Engineer: What surface does this antibody Fv cover on ubiquitin-like small modifier protein 1 from Symbiobacterium?

The target sequence is MRIRLYGLLRDAAERQTALEMDVCEGETVGSLIDRLVAKYPRMRPLLFERPGVLYRHVMIVRNGRDVRDGEGLATPVLPDDEMAIFPPSAGG

The starting design is VH: QVQLQQPGAELVKPGASVKLSCKASGYTFTKYGMHWVKQRPGRGLEWIGRIYPVNGDTKYNEKFKSKATLTVDKPSSTAYMQLSSLTSEDSAVYYCARFDFLPQFASEYWGQGTTLTVSS VL: QAVVTQESALTTSPGETVTLTCRSSTGAVDLYNLANWVQEKPDHLFTGLIGGMNKRVPGVPARFSGSLIGDKAALTITGAQTEDEAIYFCALLLDDVWVFGGGTKLTVL

Predicted structure:
Amino acid sequence: MRIRLYGLLRDAAERQTALEMDVCEGETVGSLIDRLVAKYPRMRPLLFERPGVLYRHVMIVRNGRDVRDGEGLATPVLPDDEMAIFPPSAGG
Amino acid sequence: QVQLQQPGAELVKPGASVKLSCKASGYTFTKYGMHWVKQRPGRGLEWIGRIYPVNGDTKYNEKFKSKATLTVDKPSSTAYMQLSSLTSEDSAVYYCARFDFLPQFASEYWGQGTTLTVSS
Amino acid sequence: QAVVTQESALTTSPGETVTLTCRSSTGAVDLYNLANWVQEKPDHLFTGLIGGMNKRVPGVPARFSGSLIGDKAALTITGAQTEDEAIYFCALLLDDVWVFGGGTKLTVL
């Protein structure tokens, strides 16, 4: 699946504007984000207020839909999905 | 309280350069991007570019790429925009603004603007 | 160069519903464009209304709403008031660059 990165997430991902990631069986938005942050640890303070809790101003768009309008981090993901992650400007 | 302080006016001659300032207070300067916007009567608003003070990373509107240079001074919490090779087309009000992607871009804090007059 | 297009002027009356639109020259507007709406009143008084397409800035009256209508971003004022007479700018994030529309002058008579 393709993940588009915005703002300071690009700096945390070695200036990449987008990433390709394999989808594991039973993967959710939340588990995918955990794997992404494990690969790029500098993303963690930009996305999470505390373990498992995104900052309220982080927006994750999956296939053109804000995940908070559905199942949030529990939203299932598929290999052909597209995702965009919009952090707060400075992780606050 | 968050404030973005800009000089009220600048008067400069054609061909010169000017460095416009934007002093931020009331928040952590390195936590937010700083944006610059041009306003001329009848022309609306034009986004010039933005800088992330934390690392100096810049992005410019292509129209302004050879005209504007964005910098910051972290110790003074001040953002700067230098405009080069000034012409009458550069006469405008210039705003600094603190933007976020969220909540909602919200232009929550705009400077009062600097009126730049380029006159021979 | 990407161009963002708005109605140049609209007229409404107190209590009426009015919709302002925001179109991109690069294609259909979608959620990734993070449409933003800013109000300008006299003496360069800028007030953010809507960002992220449909998220109202705290303190903005509930009569202001943002949406995606077809291929355009839209600002709807439900029950317009005389103090809503202003210029309204939209801004779209187009490939990591913000582009403002030309602004819509709203007259409330």

Analyst: It covers a stretch of beta strands, the neighboring loops and helical turns, and the C-terminal tail. Every structure and outcome here is a computational prediction, judged at the interface rather than measured. Binder residues carry H: for the heavy chain or L: for the light, and target residues have no prefix. Numbering runs sequentially along each chain.

Engineer: What does the first step, L:Leu31Phe, do?

Analyst: The leucine, in CDR-L1, lies against Val61, Gly64, Arg65 and Asp66. The substitution is predicted to be advantageous and gives a new running best. Phenylalanine also reaches Met59, its backbone hydrogen-bonds to that of Gly64, and L:Asp30 now meets Gly64 too. The larger ring probably fills this patch better and settles the loop.

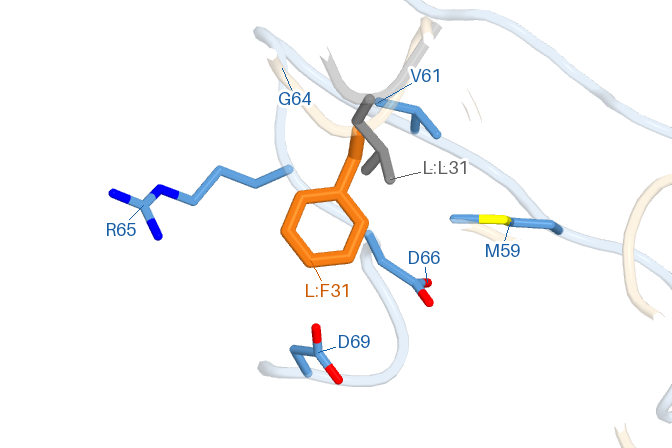
L:Leu31Phe near Met59, Val61, Gly64 and Asp66, with the old side chain gray, the new one orange and target residues blue. Here and below, any dashes link polar atoms that lie close in one sampled model; only those that persist from model to model count as bonds in the text.

Engineer: And L:Asp96Asn?

Analyst: This CDR-L3 aspartate forms a salt bridge with Arg10. The variant scores far below the running best. It cannot be placed reliably on the target, so its contacts are unknown, but asparagine is so similar in shape that the lost charge is the likely cause.

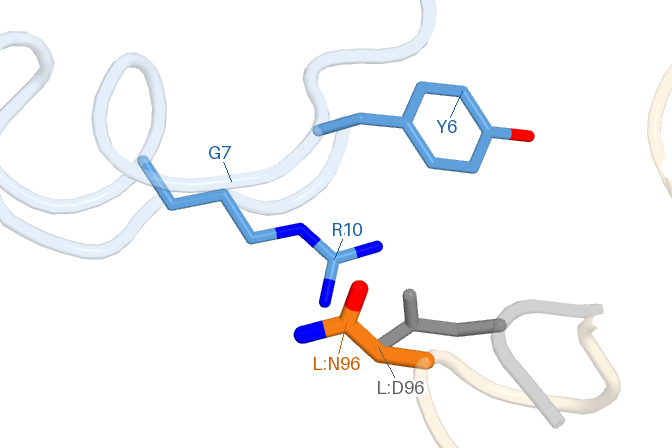
L:Asp96Asn beside Tyr6, Gly7 and Arg10.

Engineer: How does L:Tyr32Ile fare?

Analyst: In the running best, this CDR-L1 tyrosine touches Arg4, Val61, Asn63, Gly64 and Ala84, and hydrogen-bonds to the backbones of Asn63, Gly64 and Glu82. The modelled interaction gets stronger, and the substitution is carried forward. Isoleucine gives up those hydrogen bonds and sits against Arg4, Ala84 and Phe86. A smaller side chain may simply fit these strands more comfortably.

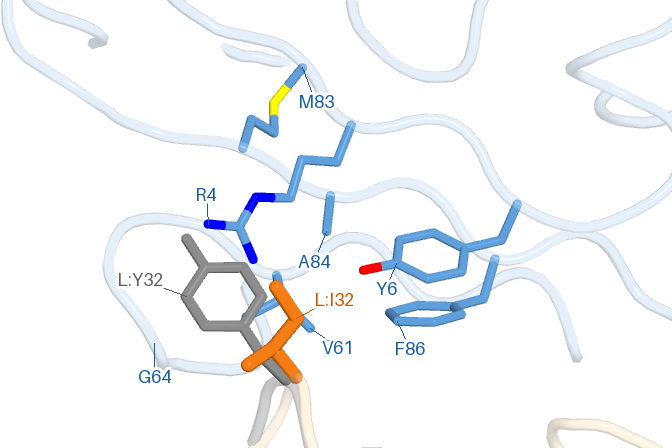
L:Tyr32Ile with Arg4, Val61, Ala84 and Phe86.

Engineer: What about H:Val54Trp?

Analyst: The valine, in CDR-H2, rests on Leu8. Tryptophan is predicted to be very damaging and is dropped. It keeps Leu8 and adds Ala90 and Gly91, but in CDR-H3, H:Asp100 loses Ser89 and H:Phe101 loses Tyr6 and Gly7. The added bulk seems to gain its contacts at the neighboring loop's expense.

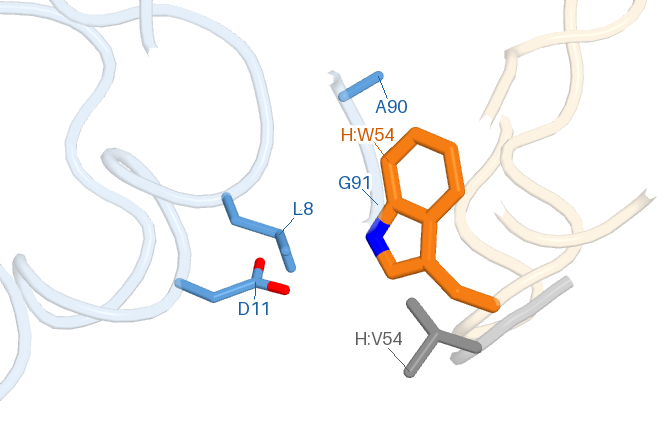
H:Val54Trp near Leu8, Asp11, Ala90 and Gly91.

Engineer: What does L:Asp96Asn do now that L:Ile32 is present?

Analyst: The aspartate still pairs with Arg10, and the variant is again predicted to bind much more weakly, so aspartate stays. This time asparagine is modelled hydrogen-bonding to Arg10. That suggests a neutral partner cannot replace the attraction between opposite charges.

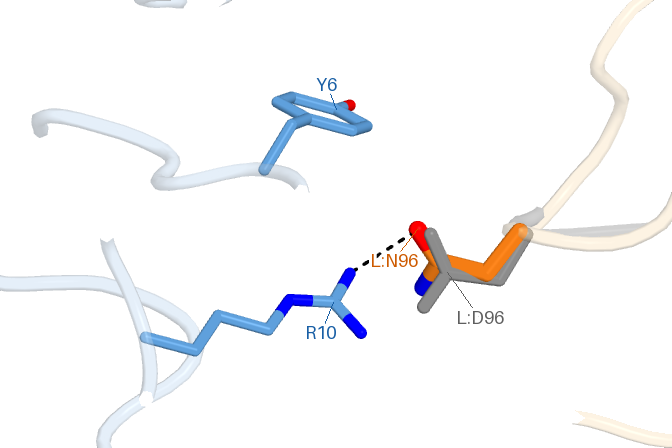
L:Asp96Asn with Tyr6 and Arg10.

Engineer: What happens with H:Tyr52Ile?

Analyst: This CDR-H2 tyrosine lies over Gly7. The variant scores below the running best and is set aside. Isoleucine only grazes Leu8 and Gly91, and although H:Leu102 gains Phe86, H:Asp100 loses Ser89. Glycine leaves its backbone exposed, which a flat ring probably covers better than a branched side chain.

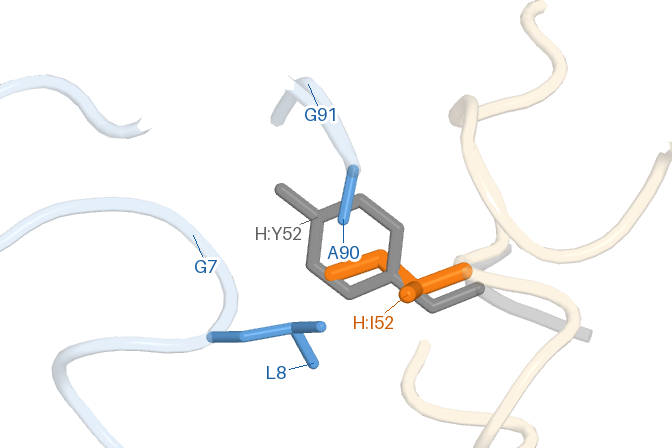
H:Tyr52Ile near Gly7, Leu8, Ala90 and Gly91.

Engineer: And L:Asp30Gly?

Analyst: The aspartate, in CDR-L1, touches Gly64. The modelled interaction gets much weaker, so the running best stands. Glycine makes no lasting contact, and L:Phe31 loses its backbone hydrogen bond with Gly64. Glycine's flexibility may loosen the loop shape that this bond needs.

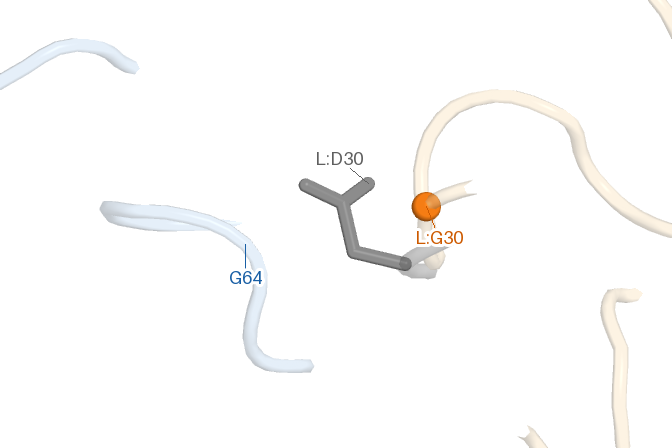
L:Asp30Gly beside Gly64.

Engineer: How does H:Asp100Asn turn out?

Analyst: This CDR-H3 aspartate sits against Ser89 in the tail. The substitution is predicted to be very harmful and is not kept. Asparagine merely brushes Pro88. H:Tyr52 and H:Phe101 pick up Gly91, but H:Phe101 leaves Gly7 and H:Phe105 leaves Arg56. The aspartate may help hold the loop and tail in register, though the contacts do not show why its charge would matter.

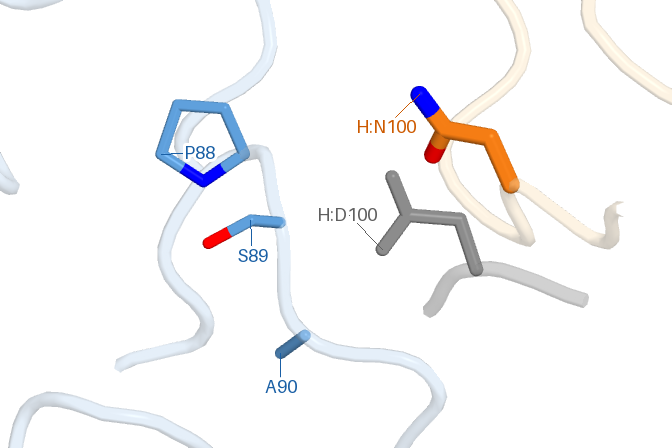
H:Asp100Asn with Pro88, Ser89 and Ala90.

Engineer: What comes of L:Phe31Leu?

Analyst: The ring now contacts Val61, Arg65 and Asp66, and its backbone bonds to Gly64. With the original leucine restored, the design scores far below the running best, so phenylalanine remains. Leucine holds only Val61 and Asp66, while L:Asp30 loses Gly64 and L:Ile32 loses Arg4 and Ala84. The ring appears to position its neighbors as well.

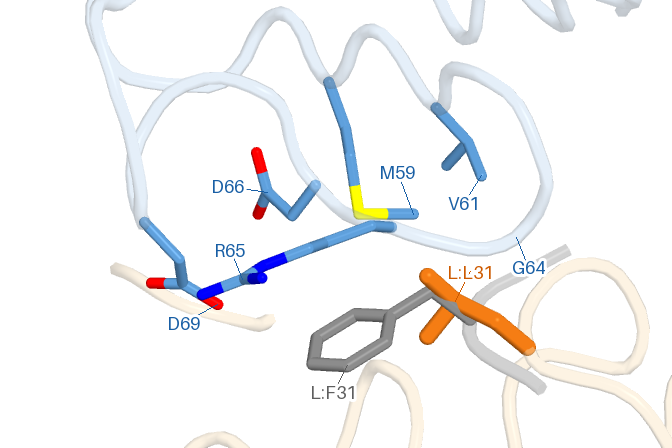
L:Phe31Leu near Val61, Gly64, Arg65 and Asp66.

Engineer: What about H:Tyr52His + H:Asn55Ala + H:Leu102Tyr?

Analyst: In CDR-H2, H:Tyr52 covers Gly7 and H:Asn55 hydrogen-bonds to Asp11. In CDR-H3, H:Leu102 meets His57 and Met59. The combination is predicted to be highly damaging and is discarded. No dependable bound arrangement emerges. Alanine cannot make the side-chain hydrogen bond, and the new tyrosine may crowd its site, but no single substitution can be blamed.

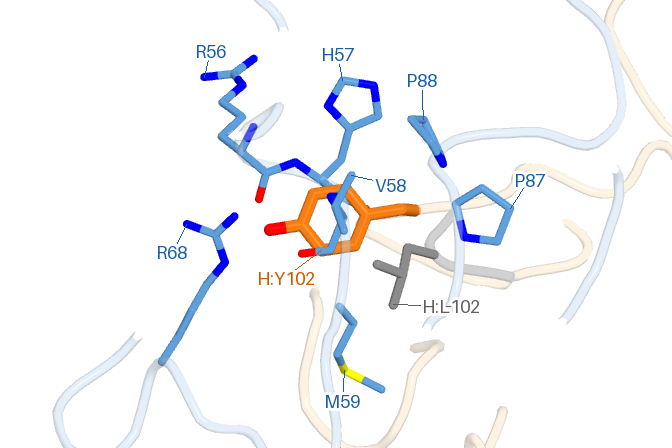
H:Leu102Tyr, laid onto the earlier design's pose, near His57, Val58 and Met59.

Engineer: And H:Tyr32Asn + H:Tyr52Gly + L:Leu93Trp?

Analyst: H:Tyr32, in CDR-H1, skims Ser89 and Ala90, H:Tyr52 lies on Gly7, and L:Leu93, in CDR-L3, touches Tyr6. This variant is predicted to bind far more weakly and is dropped. Its placement is too uncertain to assign contacts. Removing rings from the heavy chain or adding bulk at Tyr6 could each contribute.

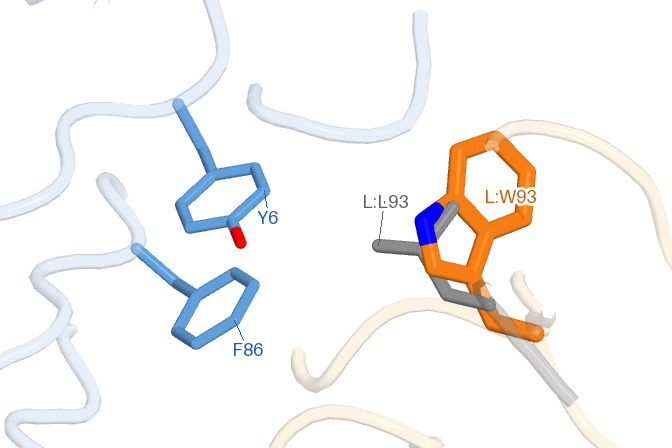
L:Leu93Trp beside Tyr6 and Phe86.

Engineer: What does L:Asp30Glu do?

Analyst: It lengthens the side chain touching Gly64 and keeps its charge. The modelled interaction gets weaker, and aspartate is retained. Glutamate finds no stable partner, and the backbone bond from L:Phe31 to Gly64 disappears. L:Ile32 gains Val61, but H:Val54 loses Leu8 and H:Phe101 loses Gly7. Together with the glycine result, this suggests that aspartate's particular shape supports the loop and that charge alone is insufficient.

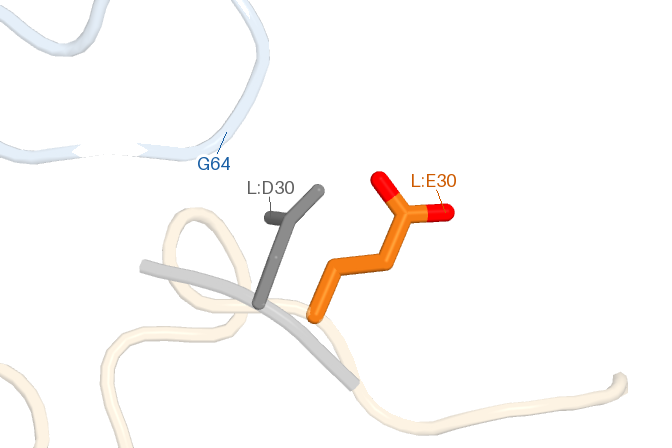
L:Asp30Glu next to Gly64.

Engineer: What comes of H:Tyr32His + L:Phe31Val + L:Asp96Pro?

Analyst: Before this step, H:Tyr32 skims Ser89 and Ala90, L:Phe31 meets Val61, Gly64, Arg65 and Asp66, and L:Asp96 pairs with Arg10. The variant scores far below the running best and is discarded. Histidine hydrogen-bonds to Ser89, and L:Asp95 touches Tyr6 and takes over the salt bridge. However, proline has no lasting contact, valine keeps only Val61, L:Asp30 loses Gly64, and L:Ile32 loses Arg4 and Ala84. A loosened CDR-L1 may contribute, though the effects cannot be separated.

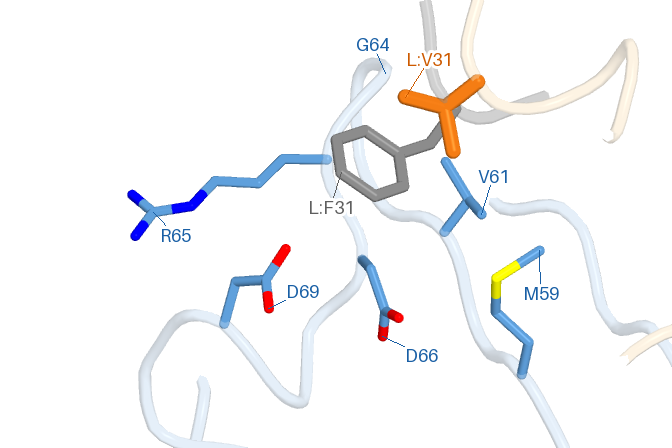
L:Phe31Val near Val61, Gly64, Arg65 and Asp66.

Engineer: How about H:Tyr52Met?

Analyst: This replaces the ring over Gly7 with a flexible chain. It is predicted to be very harmful, leaving the running best unchanged. Methionine contacts Leu8 instead, and the binder shifts. H:His35 gains Gly91, while H:Asp100 loses Ser89 and H:Phe101 loses Tyr6 and Gly7. As with isoleucine, being hydrophobic seems not to be enough here.

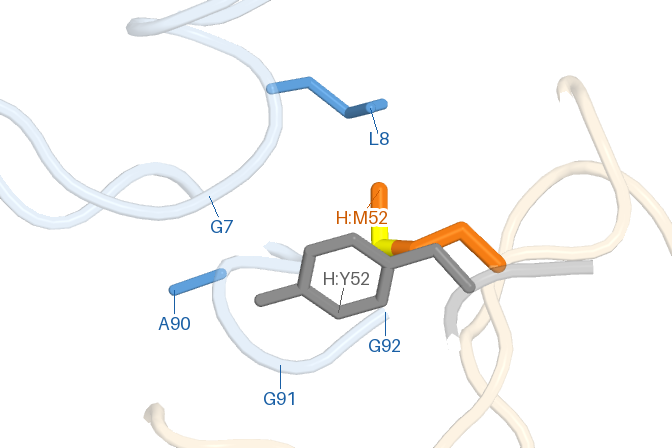
H:Tyr52Met near Gly7, Leu8, Ala90 and Gly91.

Engineer: And H:Leu102Val + H:Gln104Met + L:Ile32Gln?

Analyst: H:Leu102 touches His57 and Met59, H:Gln104, also in CDR-H3, has no consistent contact, and L:Ile32 meets Arg4, Ala84 and Phe86. The variant is predicted to bind more tightly and becomes the running best. Valine keeps His57 and Met59, methionine adds a contact with His57, and glutamine retains only Ala84. Better packing around His57 is plausible, but the substitutions arrive together, so none can take the credit.

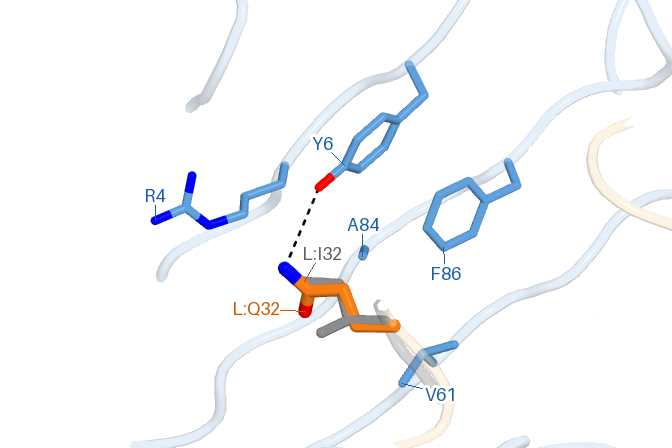
L:Ile32Gln with Arg4, Ala84 and Phe86.

Engineer: Which design is best overall?

Analyst: It carries L:Leu31Phe + L:Tyr32Gln + H:Leu102Val + H:Gln104Met. It scores far above the start, and its interface is predicted with confidence.

Its sequence is VH: QVQLQQPGAELVKPGASVKLSCKASGYTFTKYGMHWVKQRPGRGLEWIGRIYPVNGDTKYNEKFKSKATLTVDKPSSTAYMQLSSLTSEDSAVYYCARFDFVPMFASEYWGQGTTLTVSS VL: QAVVTQESALTTSPGETVTLTCRSSTGAVDFQNLANWVQEKPDHLFTGLIGGMNKRVPGVPARFSGSLIGDKAALTITGAQTEDEAIYFCALLLDDVWVFGGGTKLTVL

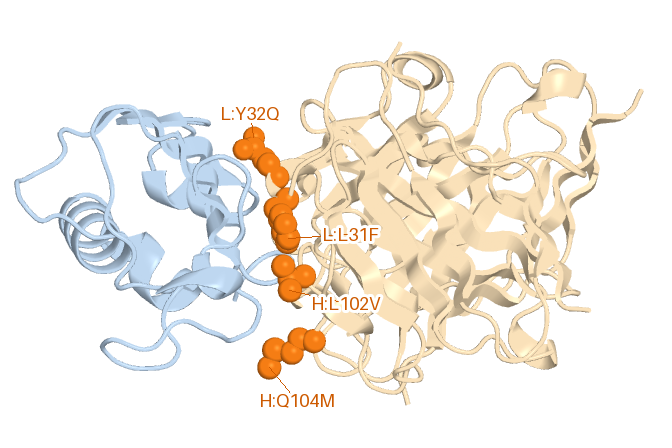
The final complex, with the target pale blue, the binder pale orange and side chains that differ from the start as orange spheres.

Engineer: So what does this target want from a binder?

Analyst: The predictions favor phenylalanine at L:31 over Val61, aspartate at L:30 beside Gly64, and a negative charge at L:96 facing Arg10. On the heavy chain, they favor tyrosine at H:52 over Gly7, a compact hydrophobic residue at H:54 against Leu8, and aspartate at H:100 by Ser89. L:32 accepts side chains smaller than tyrosine, and valine at H:102 with methionine at H:104 suits His57, at least alongside L:Gln32. The predictions argue against neutralizing those aspartates, lengthening L:30, adding a bulky ring at H:54, or removing the rings at L:31 and H:52.